Shaping a Minibinder to a Helical Patch on a Bacterial DNA-Binding Protein

The surface covered by this binder is formed mainly by two helical stretches of a DNA-binding protein from Gammaproteobacteria. It combines nonpolar side chains with polar groups and exposed backbone. The binder, 64 residues long, lays two helices across it. All structures and binding effects described here are computed, and only experiment could confirm them.

Target sequence: MPNYHCIIQDRLVPPAIRAQLANSITDIHCSLTGAPRHFVHVLFWPLLPENAFSGGQPAEFAIVKAQIRRGRSKEVKEKMLSEITTLWTSLTGMSKNNLLVSFSEIPGENAMEFGLVLPDPEFDHIWLKENGFIDEVPASGKGTATA

Starting binder sequence: MTEEEFAEEEAYLARYEQHLRNVLEEYLAQGASPRYIRTQRDALRALAGYRREVREKQARARAQ

Backbone model:
């Protein structure tokens, strides 16, 4: 966790650019939250042209929906939404009017990853150390949205 | 892929590359953050590699 679901007509984004979107979404998330990169998952869900509608009309529209753990600050979430929107429009040429970026939040305890129940973000440093993902607790300000 | 399909793909990728170049030029003119500029340059490099792969695929198809 997190996991980003990018729903788009696959002809609108070449494979090489999908890879760049996935890498850059991961960079944005990790930069703003301090999360380790291998916890960030980005999935592309292709649509046939006839399977996308907006306002009841055929449309070129993209949805980036992310499931994240609860506990990120409003400010961090707003910056993540803004950065992902800028990234998406710059790499695809899509208007921001044809893009929806959204978060859904779940308690960390409602997710299991690598066979382990996840903590809420404020406990990430200790949880990562206790489970062998890091050797030391990182400097203050990384891995917490509320610090 | 047919010759027509290869031509359509190349035209699409050329327009895509021009879009990325236009955004990069705008970012440079505006003094955008280094991260935005690096993102655009990385995308251009990745697209150039992909376009080379498509051209190589076409060359192999023609050699059949």
């Amino acid at each position: 966790m997190p996991n980003y679901h990018c729903i788009i007509q696959d002809r609108l984004v070449p494979p090489a650019i999908r890879a760049q979107l996935a890498n850059s979404i991961t960079d944005i998330h990790c930069s703003l939250t301090g999360a380790p990169r291998h916890f960030v998952h980005v999935l592309f869900w292709p649509l046939l042209p006839e399977n996308a509608f907006s306002g009841g009309q055929p449309a070129e529209f993209a949805i980036v929906k992310a499931q994240i753990r609860r506990g990120r600050s409003k400010e961090v979430k707003e910056k993540m939404l803004s950065e992902i929107t800028t990234l998406w429009t710059s790499l695809t040429g899509m208007s921001k009017n044809n893009l929806l970026v959204s978060f859904s939040e779940i308690p960390g305890e409602n997710a299991m990853e690598f066979g382990l129940v996840l903590p809420d973000p404020e406990f990430d440093h200790i949880w990562l150390k206790e489970n062998g993902f890091i050797d030391e607790v990182p400097a203050s300000g990384k891995g917490t949205a509320t610090a | 892929m047919t010759e027509e399909e290869f031509a359509e793909e190349e035209a699409y990728l050329a327009r895509y590359e021009q879009h990325l170049r236009n955004v990069l030029e705008e970012y440079l003119a505006q003094g955008a953050s280094p991260r935005y500029i690096r993102t655009q340059r990385d995308a251009l490099r990745a697209l150039a590699g992909y376009r080379r792969e498509v051209r190589e695929k076409q060359a192999r198809a023609r050699a059949q």

At one end of the patch, target P14 is surrounded by binder Y12, L13, Y16, L47 and Y50. Target L91 lies against binder Y16, L20 and T39, and target Q20 meets binder A46. Among the polar contacts, binder H19 and Q40 hydrogen-bond to target S90, and binder R35 forms a salt bridge with target E83. Each design is made from the best design so far, initially this starting sequence, and edit positions always refer to the binder.

The first design changes A to V at position 46, and the predicted consequence is greatly weakened binding. The alanine, on the binder's second helix, rests against target Q20. With valine, the complex cannot be modelled reliably, so there are no new contacts to compare. Valine branches close to the backbone, and its extra bulk probably does not fit where the two proteins approach so closely. Alanine stays.

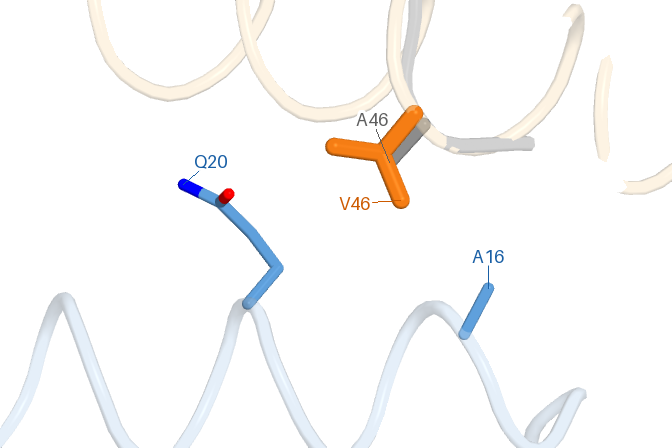
A to V at position 46 beside target A16 and Q20, with the old side chain in gray, the new one in orange and target residues in blue. Each close-up shows one of several predicted models, with close polar atoms joined by dashes; the text counts only contacts that most of the models share.

The next edit is L to F at position 20. Judged against the best design so far, this variant's predicted hold on the target is far looser. The leucine reaches from the first helix to target L91, whereas the phenylalanine variant has no dependable bound arrangement. Both residues are hydrophobic, so the likely difficulty is the size and rigidity of the ring. Leucine is retained.

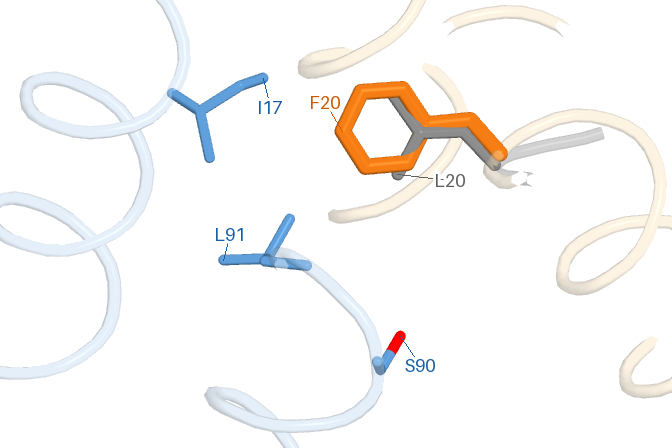
L to F at position 20, with target I17, S90 and L91.

Once Y to F at position 12, Y to D at position 36 and D to N at position 42 are in the sequence, predicted affinity is higher. Binder Y12 hydrogen-bonds to the backbone of target R11 and L12. Phenylalanine lacks the necessary hydroxyl and instead lies against target L12, while keeping the contact with P14. Position 36 gives up a faint contact with target T86, position 42 still grazes target Q20, and binder Y27 loses its packing against target S90. The gain cannot be assigned to any single edit, and all three are carried forward.

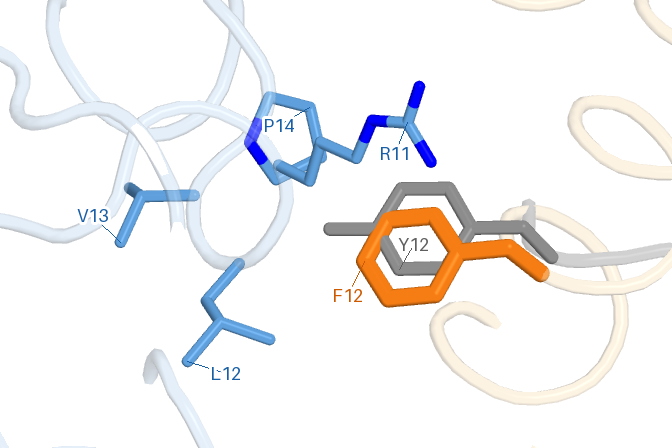
Y to F at position 12, with target R11, L12, V13 and P14.

With L to V at position 44, interaction with the target is predicted to be favoured. Neither residue makes a lasting contact with the target. Elsewhere, binder Y27 gains a hydrogen bond to target S90 while binder Q40 loses one. The smaller side chain may alter how the binder's helices settle together, although the contacts do not establish a cause. This variant becomes the best design so far.

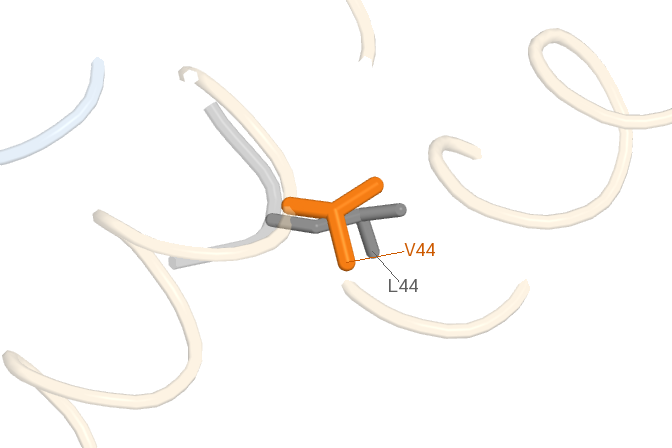
L to V at position 44, with no target residue near enough to be drawn.

Changing N to D at position 42 restores the starting residue, and the expected consequence is preserved binding. Amide and carboxylate are similar in shape, and each only brushes target Q20. So peripheral a contact seems indifferent to the charge. With no clear gain, asparagine remains.

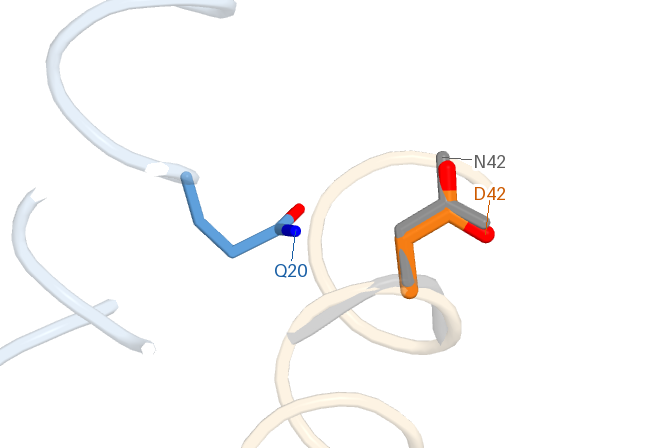
N to D at position 42, with target Q20.

For L to M at position 47, the modelled hold is looser than that of the best design so far. Both side chains lie against target P14 and I17, so the contacts alone do not explain the loss. Leucine's branched shape may fill this space more snugly than the slender, flexible methionine. The edit is discarded.

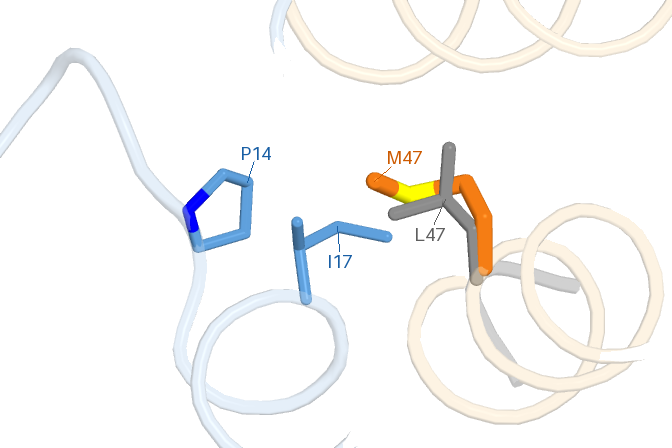
L to M at position 47, with target P14 and I17.

After Y to M at position 16, computed affinity is essentially unchanged. The tyrosine touches target P14, I17 and L91 and hydrogen-bonds to the L91 backbone. Methionine keeps only P14 among these partners and adds target T92. Around it, binder H19 gains a hydrogen bond to the backbone of target T89 and binder A43 settles against target L91, while binder F12 and L47 lose their packing with P14. The gains and losses apparently balance, and tyrosine stays in place.

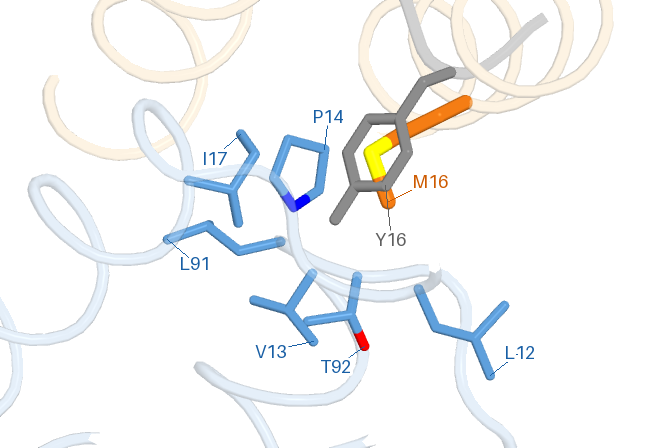
Y to M at position 16, with target L12, V13, P14, I17, L91 and T92.

Under the variant with Y to L at position 16, the modelled interaction is favoured. Like methionine, leucine gives up tyrosine's hydrogen bond, lies against target P14 and T92, and is accompanied by the new bond from binder H19 to the target T89 backbone. Binder L47 again loses P14, but this time binder F12 keeps it. That difference, or leucine's more compact shape, may explain why the two aliphatic residues fare differently. Leucine is carried forward.

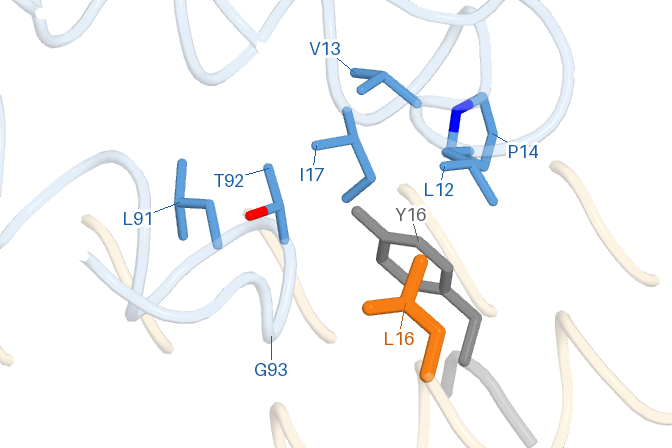
Y to L at position 16, with target L12, V13, P14, I17, L91, T92 and G93.

N to D at position 42 is now tried in this new background, and binding is predicted to be preserved. Either residue again makes only glancing contact with target Q20, which supports the view that this charge matters little. The best design so far keeps its asparagine.

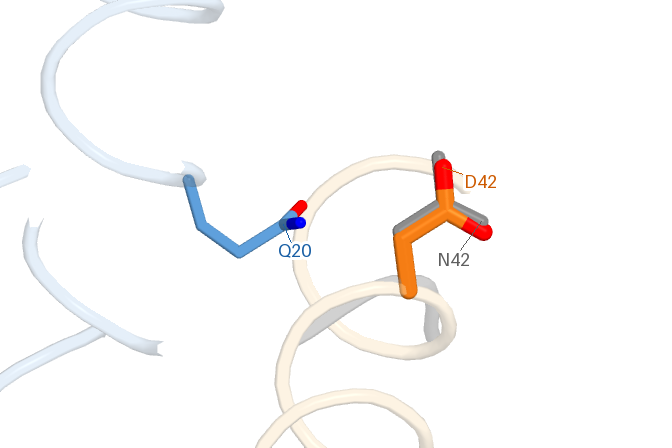
N to D at position 42, shown alongside target Q20.

With Q to V at position 40, the computed hold is neither firmer nor looser than that of the best design so far. At this stage the glutamine hydrogen-bonds to the backbone of target S90. Valine cannot do so and merely skims target L91, and the bond from binder H19 to the target T89 backbone also disappears. These particular bonds appear dispensable, perhaps because exposed polar groups can bond to water instead. The edit is not adopted.

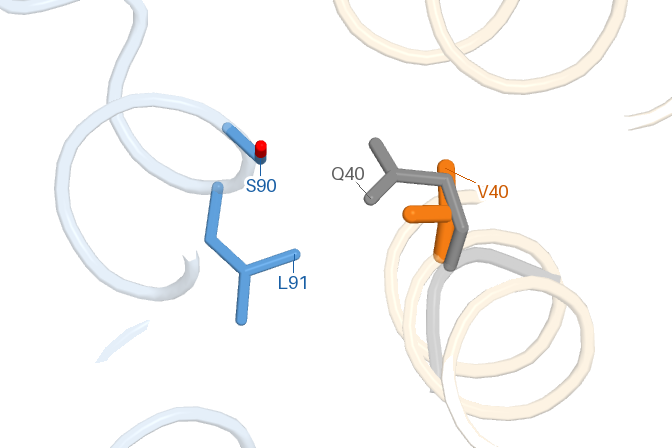
Q to V at position 40, with target S90 and L91.

Once F to Y at position 12 returns the starting residue, predicted affinity is about the same. Phenylalanine lies against target L12 and P14. Tyrosine keeps the L12 contact and hydrogen-bonds to that residue's backbone, but loses P14. A polar contact seems to substitute for a nonpolar one, so either ring serves in this background. Phenylalanine stays.

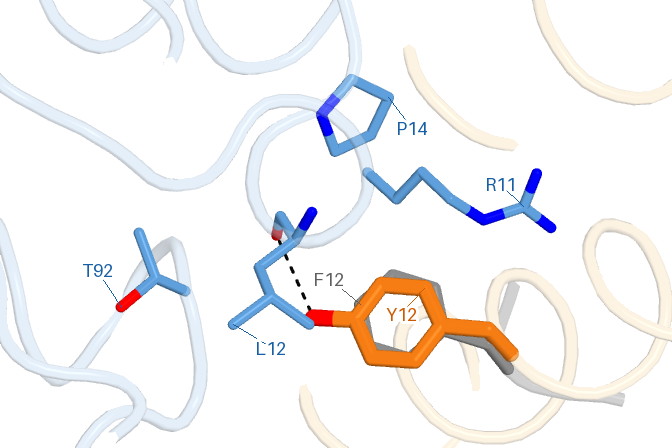
F to Y at position 12, with target R11, L12, P14 and T92.

Under the combination of L to P at position 13, N to D at position 42 and A to P at position 43, interaction is predicted to be strongly disfavoured. Position 13 loses its contact with target P14, and position 42 still grazes target Q20. Binder P43 presses against target Q20 and L91, which alanine only brushed. Binder Q40 and L47 gain contacts, but binder F12 loses P14 and binder H19 loses its bonds to the backbone of target T89 and G93.

Since the edit at position 42 is neutral on its own, suspicion falls on the prolines. Proline lacks the backbone hydrogen needed for helical bonding, and here one enters each helix. Their separate effects are unknown, and none of the edits is kept.

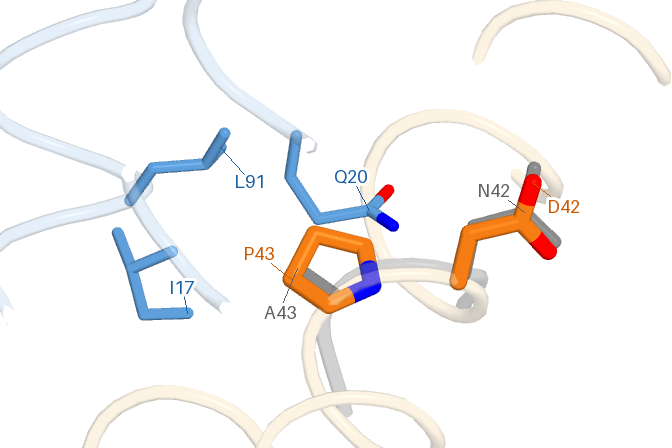
A to P at position 43 and N to D at position 42, with target I17, Q20 and L91.

The next design changes L to A at position 47, with greatly weakened binding as the predicted consequence. Leucine sits against target I17, which alanine can scarcely reach. A new contact between binder A46 and target A16 does not compensate. Together with the methionine result, this suggests that the site needs both nonpolar volume and a suitable shape. Leucine remains.

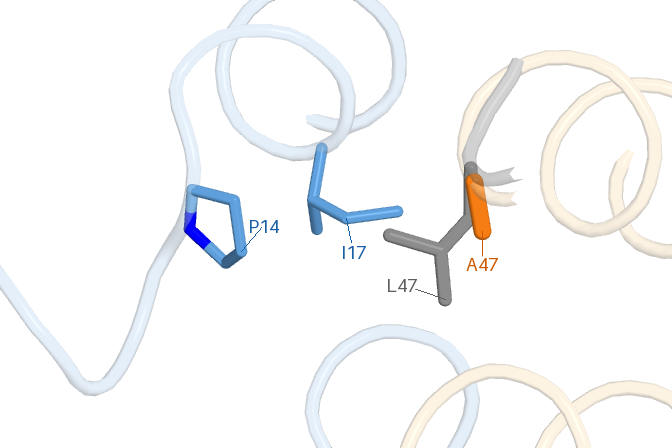
L to A at position 47, with target P14 and I17.

Another design combines L to F at position 13, Y to M at position 27 and L to Q at position 47. Against the best design so far, its predicted hold is far looser. The original residues touch target P14, S90 and I17, respectively, but the variant yields no trustworthy model of the complex. A polar glutamine beside I17 is a plausible culprit, given the sensitivity of position 47. The bulkier ring at 13 and the missing hydroxyl at 27 could also contribute. All three edits are dropped.

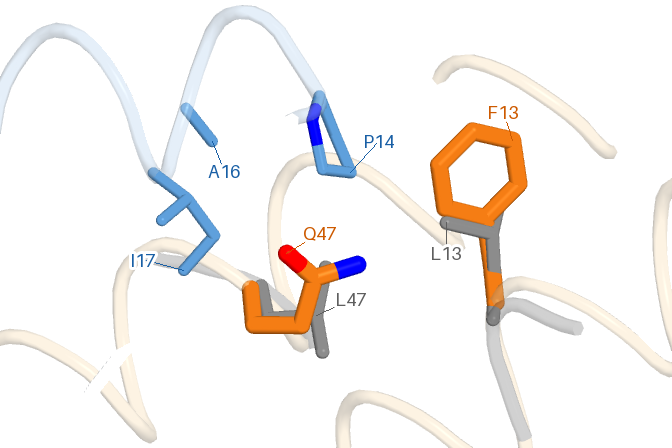
L to F at position 13 and L to Q at position 47, overlaid on the earlier design's pose, with target P14, A16 and I17.

With D to R at position 36 in the sequence, expected affinity is roughly unchanged. Aspartate has no stable contact with the target, while the longer, positively charged arginine forms a salt bridge with target E83. Binder R35 already pairs with that glutamate, and a further ion pair at the edge of the interface may add little. Aspartate is retained.

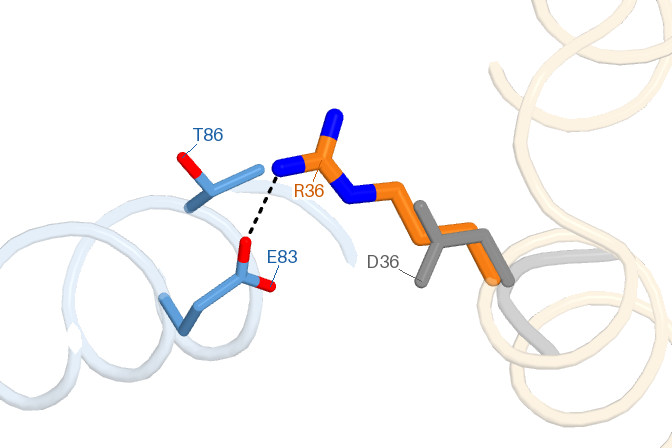
D to R at position 36, with target E83 and T86.

Under the variant with A to H at position 46, the computed interaction is strongly disfavoured. Histidine keeps alanine's contact with target Q20 and adds a hydrogen bond to it, so the contacts themselves do not account for the loss. Valine also fared badly here, and what the two share is greater size, which points to a shortage of room. Alanine stays.

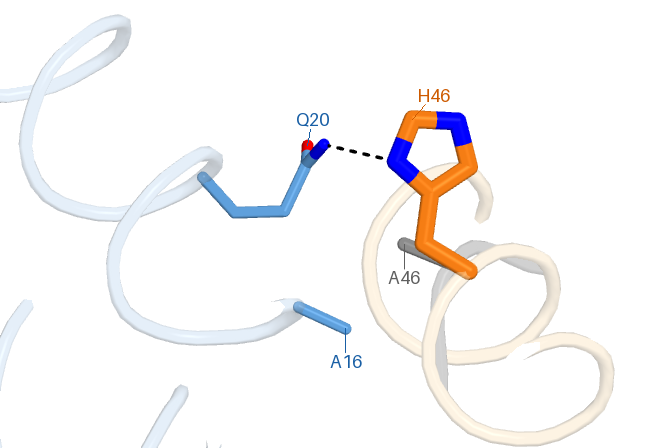
A to H at position 46, with target A16 and Q20.

For V to H at position 23, the predicted consequence is weakened binding. Valine makes only slight contact with target S90, whereas histidine lies against it and forms a hydrogen bond. The added contacts leave the loss unexplained, though fitting a larger polar ring near binder H19 and Y27 may carry a cost. Valine is kept.

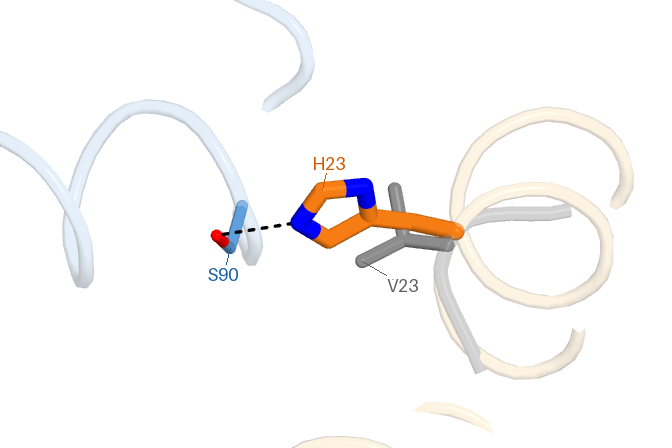
V to H at position 23, with target S90.

The best design overall is the one reached with Y to L at position 16. It also carries Y to F at 12, Y to D at 36, D to N at 42 and L to V at 44. It is predicted to bind far better than the starting design, and its interface is modelled with confidence.

Final binder sequence: MTEEEFAEEEAFLARLEQHLRNVLEEYLAQGASPRDIRTQRNAVRALAGYRREVREKQARARAQ

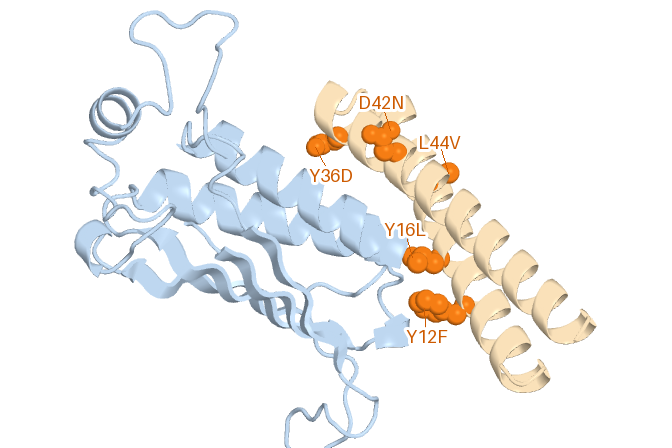
The whole final complex, with the target in pale blue, the binder in pale orange and side chains that differ from the start as orange spheres.

For this target, the predictions favour closely fitted nonpolar side chains. Target P14 is enclosed by binder F12, L13, L16 and Y50, with leucine preferred at 16 and either phenylalanine or tyrosine acceptable at 12. Leucine is the best residue tried at binder position 47, against target I17, and at position 20, which joins binder T39 against target L91. Position 46 favours a small alanine opposite target Q20, and valine is preferred to leucine at 44, away from the contact surface.

Polar contacts complete the modelled interface: binder H19 bonds to the backbone of target T89, S90 and G93, binder Y27 to target S90, and binder R35 to target E83. Binder positions 36, 40 and 42 tolerate the alternatives tried on their own. The predictions argue against enlarging positions 20 or 46, shrinking position 47, placing histidine at 23 and, probably, putting proline within the helices. An added hydrogen bond or salt bridge is not enough by itself to improve predicted binding on this surface.